# Mutating a minibinder against a LUD domain protein

An exposed β-strand beside a helix poses two chemical problems for a binder. The strand's backbone needs precisely aligned hydrogen-bond partners, while the helix's partly greasy surface needs side chains of matching shape. The target here, a LUD domain-containing protein from Chloroflexota, presented such a site.

Target sequence: MFAQFQSRLSAAGGVAHWAEDLAQAAEIIATHPALAEQRLIVPPAFAACQPWGALLPLLSARGIRLEEAMTPEHVADAPAGLSCASLAIAETGSVFLADNALAARIVGMLTLTHFVLVSAGQLVPLLDEAATLLQTLTRPGPQQQHYISLVTGPSRTADIERTLTIGVQGPRALCVIVVATPASDPSLFSSEEAKDRDNEQ

Starting minibinder: MKELKIGDIEVFLYEDENGDPVVIAKHGDTQIDLDPNATPEQLEAFLRLLRKIAGLPDSELTEEQKEFIEDYKEMLR

All structures and binding effects below, however believable, were computed rather than measured.

In the starting model, the binder's fourth strand paired with the target's backbone at H146, I148 and L150, and its first helix lay against the target helix spanning L127 to Q135. The binder had 77 residues, so higher numbers always belong to the target. Each mutant was built on the running best, initially the starting design, and compared with it.

## E17R/D33P/N37D

Binder residue D33 paired with the backbone of target I148 and L150. In the loops, N37 hydrogen-bonded to the P154 backbone and E17 had no lasting contact. The mutant was predicted to be severely damaging.

The binder shifted, with P33 against Y147, D37 bonded to the R156 backbone and R17 grazing E161. Strand pairing was lost at positions 33 and 35. Proline lacks a backbone NH, making it the likeliest culprit.

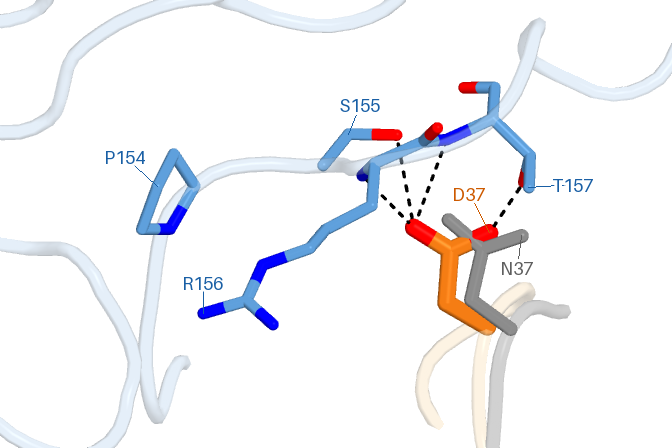
N37D near target P154 and R156, with the old binder laid onto the new pose, the old side chain gray, the new one orange and target residues blue. Only one of the repeated predictions is pictured each time, with dashes for its possible hydrogen bonds; the text goes by what most predictions agree on, which may be fewer bonds.

## L34Y/D35Y

L34, on the pairing strand, only brushed target L150, while D35 paired with L150, touched V151 and T152, and bonded to the T152 backbone. The double tyrosine underperformed in silico.

Y34 packed against L150. Y35 kept the pairing but exchanged V151 and T152 for V168, so the added packing may not have repaid the lost polar contact.

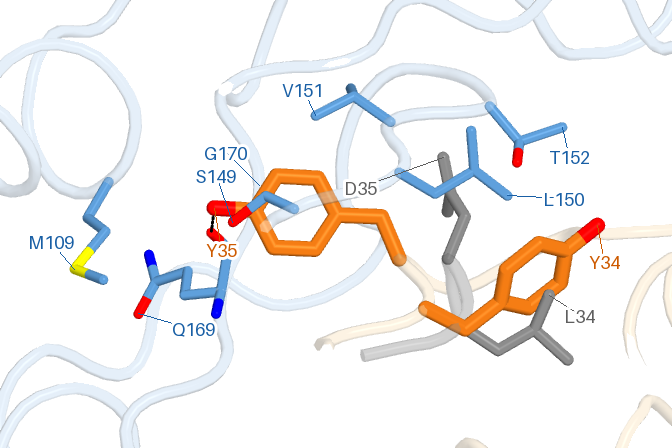
L34Y and D35Y beside target L150, V151 and T152.

## T30S/L49V/K52F

Strand residue T30 touched target T138, H146 and I148 and hydrogen-bonded to Q144 and Q145. On the binder helix, L49 covered L127, D128, A130, A131 and L134, and K52 met D128 and A131. These mutations were predicted to be tolerated, leaving the running best unchanged.

S30 preserved the hydrogen bonds, V49 reached only D128 and A131, and F52 only A131. Either the lost contacts mattered little or opposing effects cancelled.

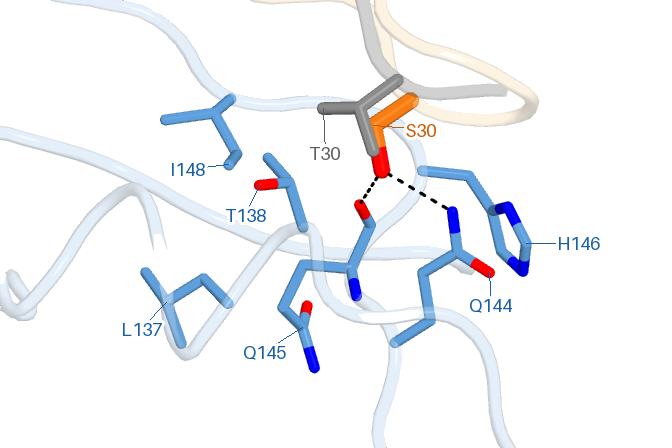
T30S among target T138, Q144 and Q145.

## D35T/L49K

D35 held the target's L150 to T152 stretch, and L49 sat in the middle of the helix contact. By the model, this mutant was far less likely to bind.

No reliable bound arrangement emerged. Burying a charged lysine against leucines and alanines was plausibly costly, though D35T may have contributed.

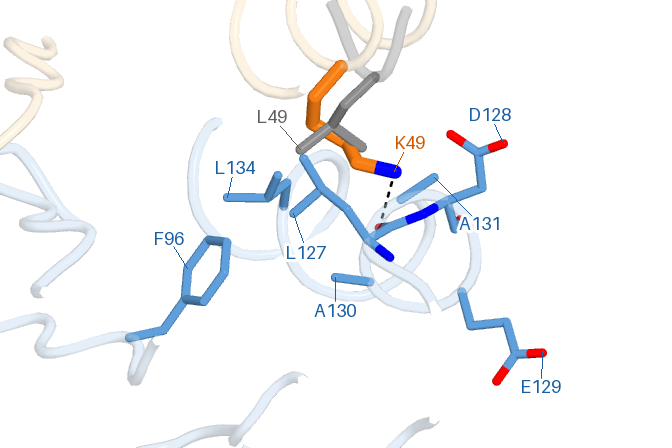
L49K with target L127, A131 and L134.

## Y14W/L49I

Y14, on the binder's second strand, made no persistent target contact, whereas L49 faced the target helix. The pair was predicted to diminish binding sharply.

I49 lost A130 but kept leucine's other partners, and W14 stayed off the interface. Such modest contact changes do not explain so large a drop.

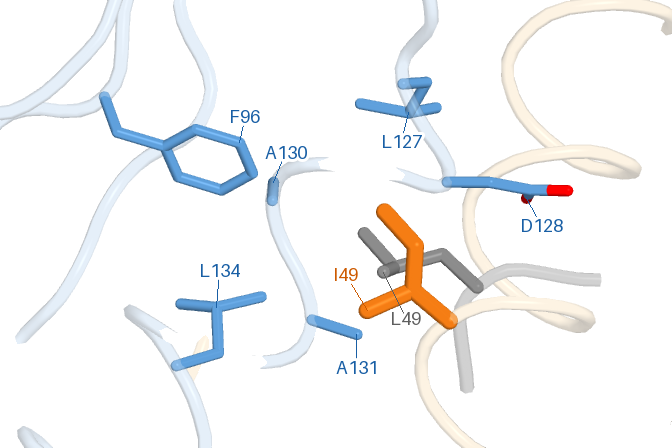
L49I facing target L127, A130 and L134.

## D20T/D29N/T30N

D20 lay outside the interface, loop residue D29 bonded through its backbone to target H146, and T30 nestled among T138, H146 and I148. In silico, the mutant underperformed badly.

T20 remained uninvolved. N29 and N30 both bonded to Q144, but N30 gave up the Q145 backbone bond and the packing against H146 and I148. Asparagine may have suited this niche less well than a short hydroxyl side chain.

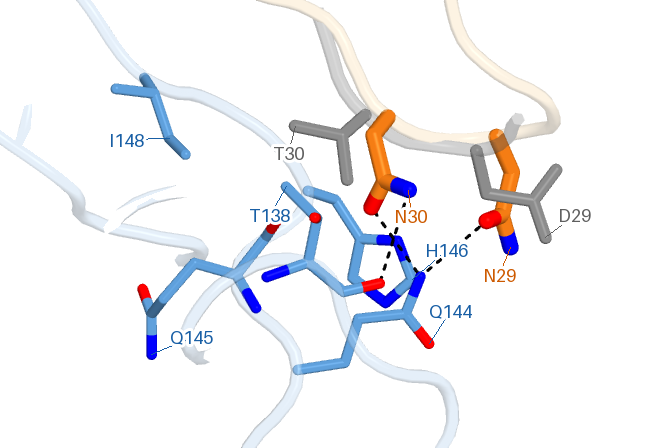
D29N and T30N near target T138, Q144 and H146.

## Y14Q/I32L/L49F

I32 rested on target I148 and L49 on the target helix, while Y14 had no regular partner. The combination was predicted to be highly damaging.

L32 moved to L134, F49 reached F96, Q14 stayed clear, and binder T30 lost its bond to Q144. Reshaping the hydrophobic center perhaps disturbed the strand, although losing Y14 could also have affected the binder's fold.

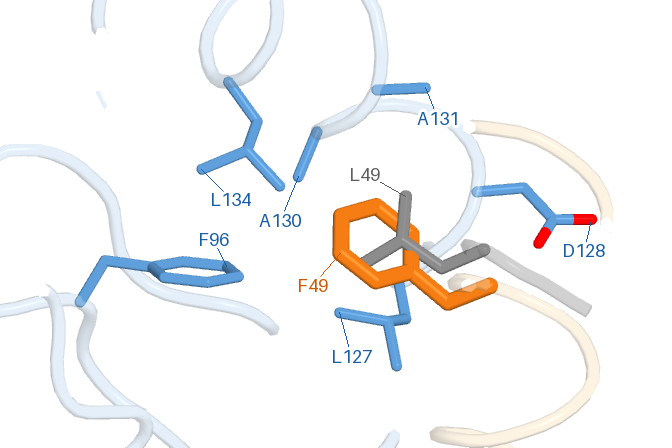
L49F beside target F96, L127 and L134.

## I24W/A45F

Helix residue A45 just reached target L127, and I24, on the third strand, did not engage the target. The model rated this mutant less likely to bind.

F45 packed against T92 and L127, W24 found no partner, and binder L49 lost D128. Contacts were mostly gained, so they offer no clear explanation.

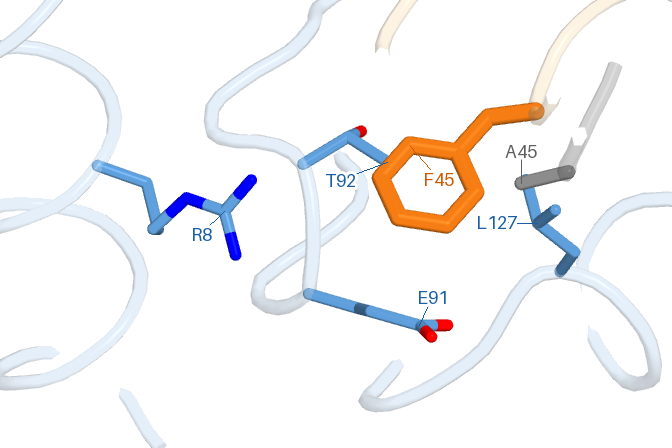
A45F near target E91, T92 and L127.

## I32W/N37M/L49W

I32 and L49 supplied hydrophobic contacts to the target's strand and helix, respectively, and N37 bonded to the P154 backbone. Replacing them was predicted to diminish binding drastically.

The model could not place the binder with confidence. Two tryptophans probably overfilled the space between the proteins, but neither was tested alone.

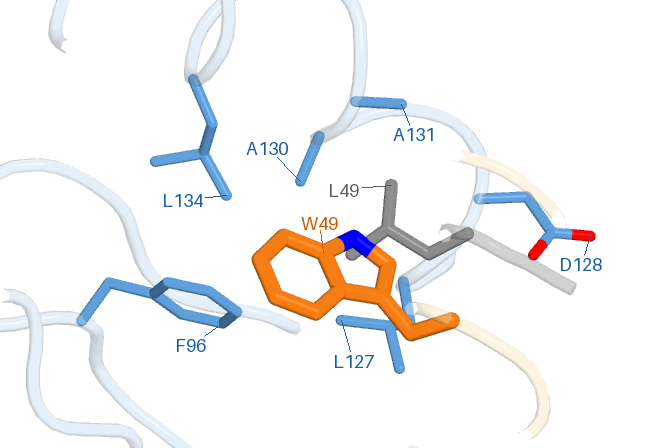
L49W with target F96, A130 and L134.

## A45Y/L49V/I53H

Along the binder helix, A45 skimmed target L127, L49 spanned L127 to L134, and I53 touched A131, L134 and Q135. This mutant underperformed in silico.

Y45 gained T92, but V49 kept only L127 and A130, and H53 only L134 and Q135. Weaker hydrophobic coverage around A131 was one possible cause.

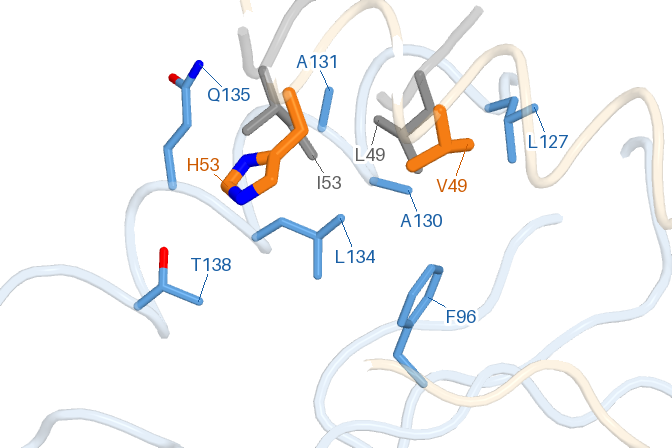
L49V and I53H along target A131, L134 and Q135.

## D29Q/D35M/N37T

These loop residues flanked the pairing strand, with D29 at target H146, D35 at L150 to T152, and N37 at P154. By the model, binding was about as likely as before, and the mutations were not kept.

Q29 and M35 retained their main-chain bonds, M35 touched L150, V151 and Q169, and T37 bonded to the G153 backbone. Binder D20 also formed a salt bridge with R156. The new contacts apparently balanced those lost.

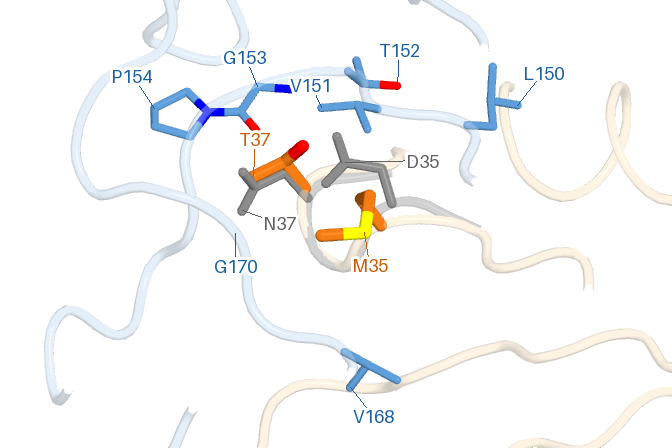
D35M and N37T beside target L150, V151 and G153.

## D29L/F46M

D29 made a backbone bond to target H146, and helix residue F46 lightly touched L127 and L150. The computed effect was strongly damaging.

L29 kept the bond and added packing against H146, while M46 remained marginal. The interface does not account for this result; F46 may have supported the binder's own core.

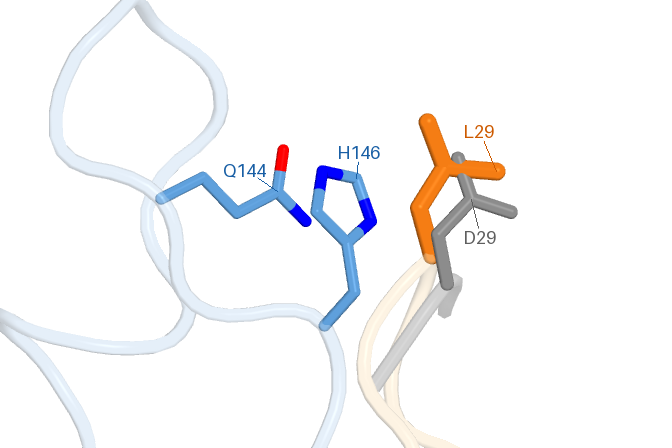
D29L next to target Q144 and H146.

## I24W/D33Y/Q42S

D33 paired with target I148 and L150, helix residue Q42 touched T92 and bonded to its backbone, and I24 had no stable contact. The set was predicted to be tolerated but did not displace the running best.

Y33 maintained the pairing, as expected for a main-chain interaction, and W24 stayed uninvolved. S42 lost the hydrogen bond, perhaps offset by new packing from binder I32 and L34 and a salt bridge from D20 to R156.

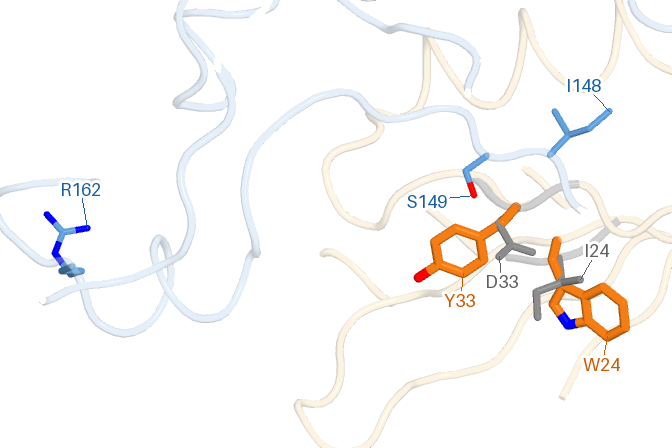
D33Y and I24W with target I148, S149 and R162.

## T30S/I53V

T30 bonded to target Q144 and the Q145 backbone, while I53 lay against A131, L134 and Q135. Trimming a carbon from each was predicted to boost binding, and this mutant became the running best.

S30 kept those bonds, and V53 kept its packing while adding a backbone bond to Q135. Binder H27 now bonded to T138, and I32 reached L134. Smaller side chains may have allowed a closer fit, though neither mutation was isolated.

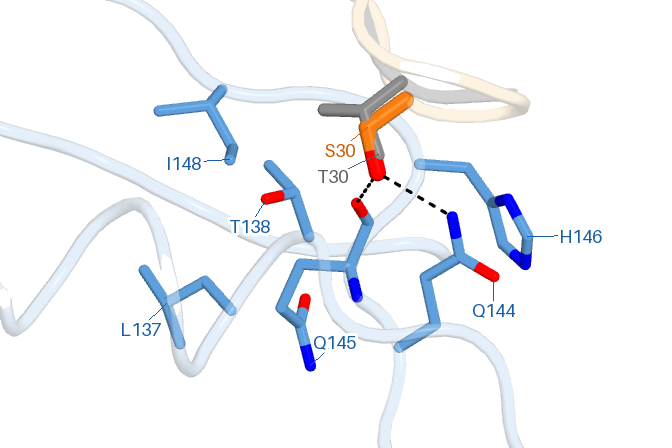
T30S surrounded by target T138, Q144, Q145 and H146.

## S30D/I32M

In the new running best, S30 bonded to target Q144 and Q145, and I32 bridged L134 and I148. The mutant was much less likely to bind, by the model.

D30 bonded to Q144 and H146, and M32 extended to F96, but binder H27 lost T138 and D29 lost its bond to H146. Like asparagine earlier, aspartate may have fitted this niche poorly.

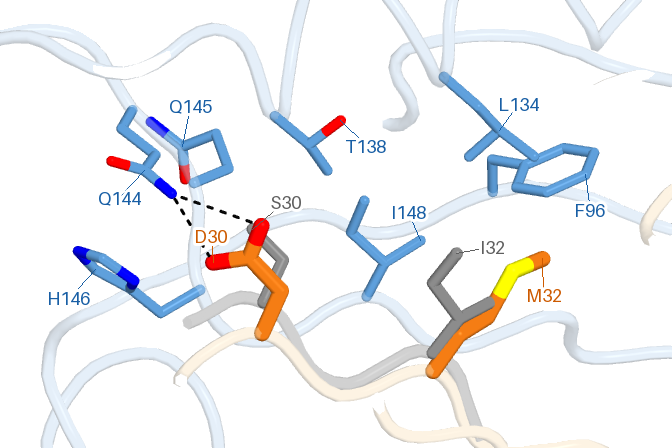
S30D and I32M among target F96, L134, Q144 and H146.

## H27R/D33L/A45M

H27, on the third strand, bonded to target T138, D33 paired with I148 and L150, and A45 scarcely reached L127. The trio was predicted to be advantageous and was carried forward.

R27 and L33 preserved those interactions, while M45 packed against E91, T92 and L127. Binder Q31 gained Y147, and K52 lost its packing against D128. Flexible methionine may have fitted better than the aromatic rings tried there, but the credit cannot be divided among the mutations.

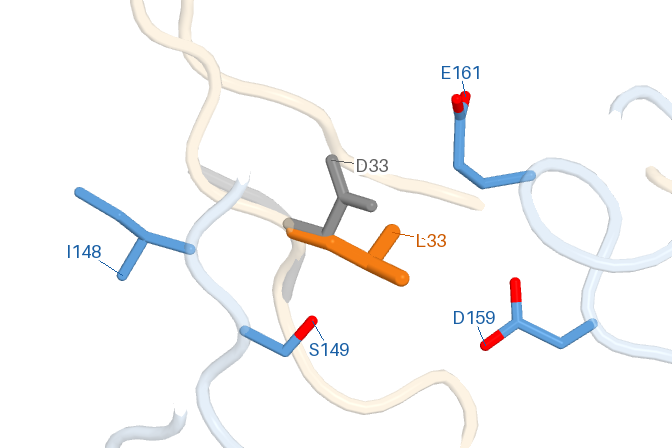
D33L near target I148, S149, D159 and E161.

## The resulting design

The overall best carried H27R/T30S/D33L/A45M/I53V. It far outperformed the starting design in silico, with a confidently modelled interface.

Final sequence: MKELKIGDIEVFLYEDENGDPVVIAKRGDSQILLDPNATPEQLEMFLRLLRKVAGLPDSELTEEQKEFIEDYKEMLR

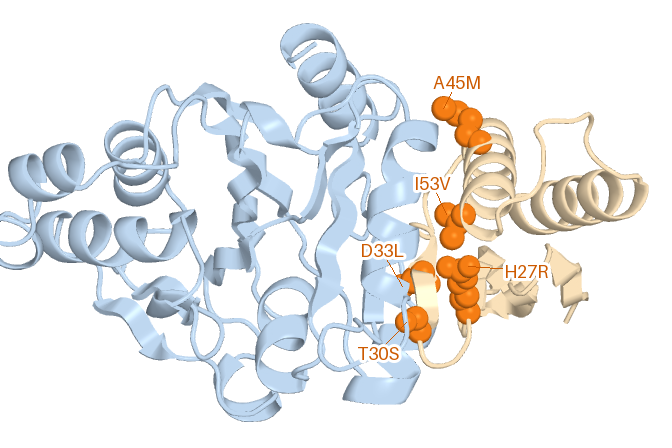
The whole final complex, with the target pale blue, the binder pale orange and side chains that differ from the start as orange spheres.

## What this target wants from a binder

The predictions favored an intact strand pairing, with the backbone of binder positions 29, 31, 33 and 35 meeting target H146, I148 and L150. Position 33 accepted aspartate, tyrosine or leucine, but the pairing broke in the proline mutant. Position 30 did best with a small hydroxyl side chain for Q144 and Q145, supported by a hydrogen-bonding residue at 27 facing T138.

For packing, the predictions favored moderately sized nonpolar side chains: isoleucine at 32, methionine at 45, leucine at 49 and valine at 53. They disfavored mutants with aromatics at 45 or 49, lysine or isoleucine at 49, asparagine or aspartate at 30, or replacements for Y14, I32 or F46. Because every mutant combined several mutations, these preferences remain inferences.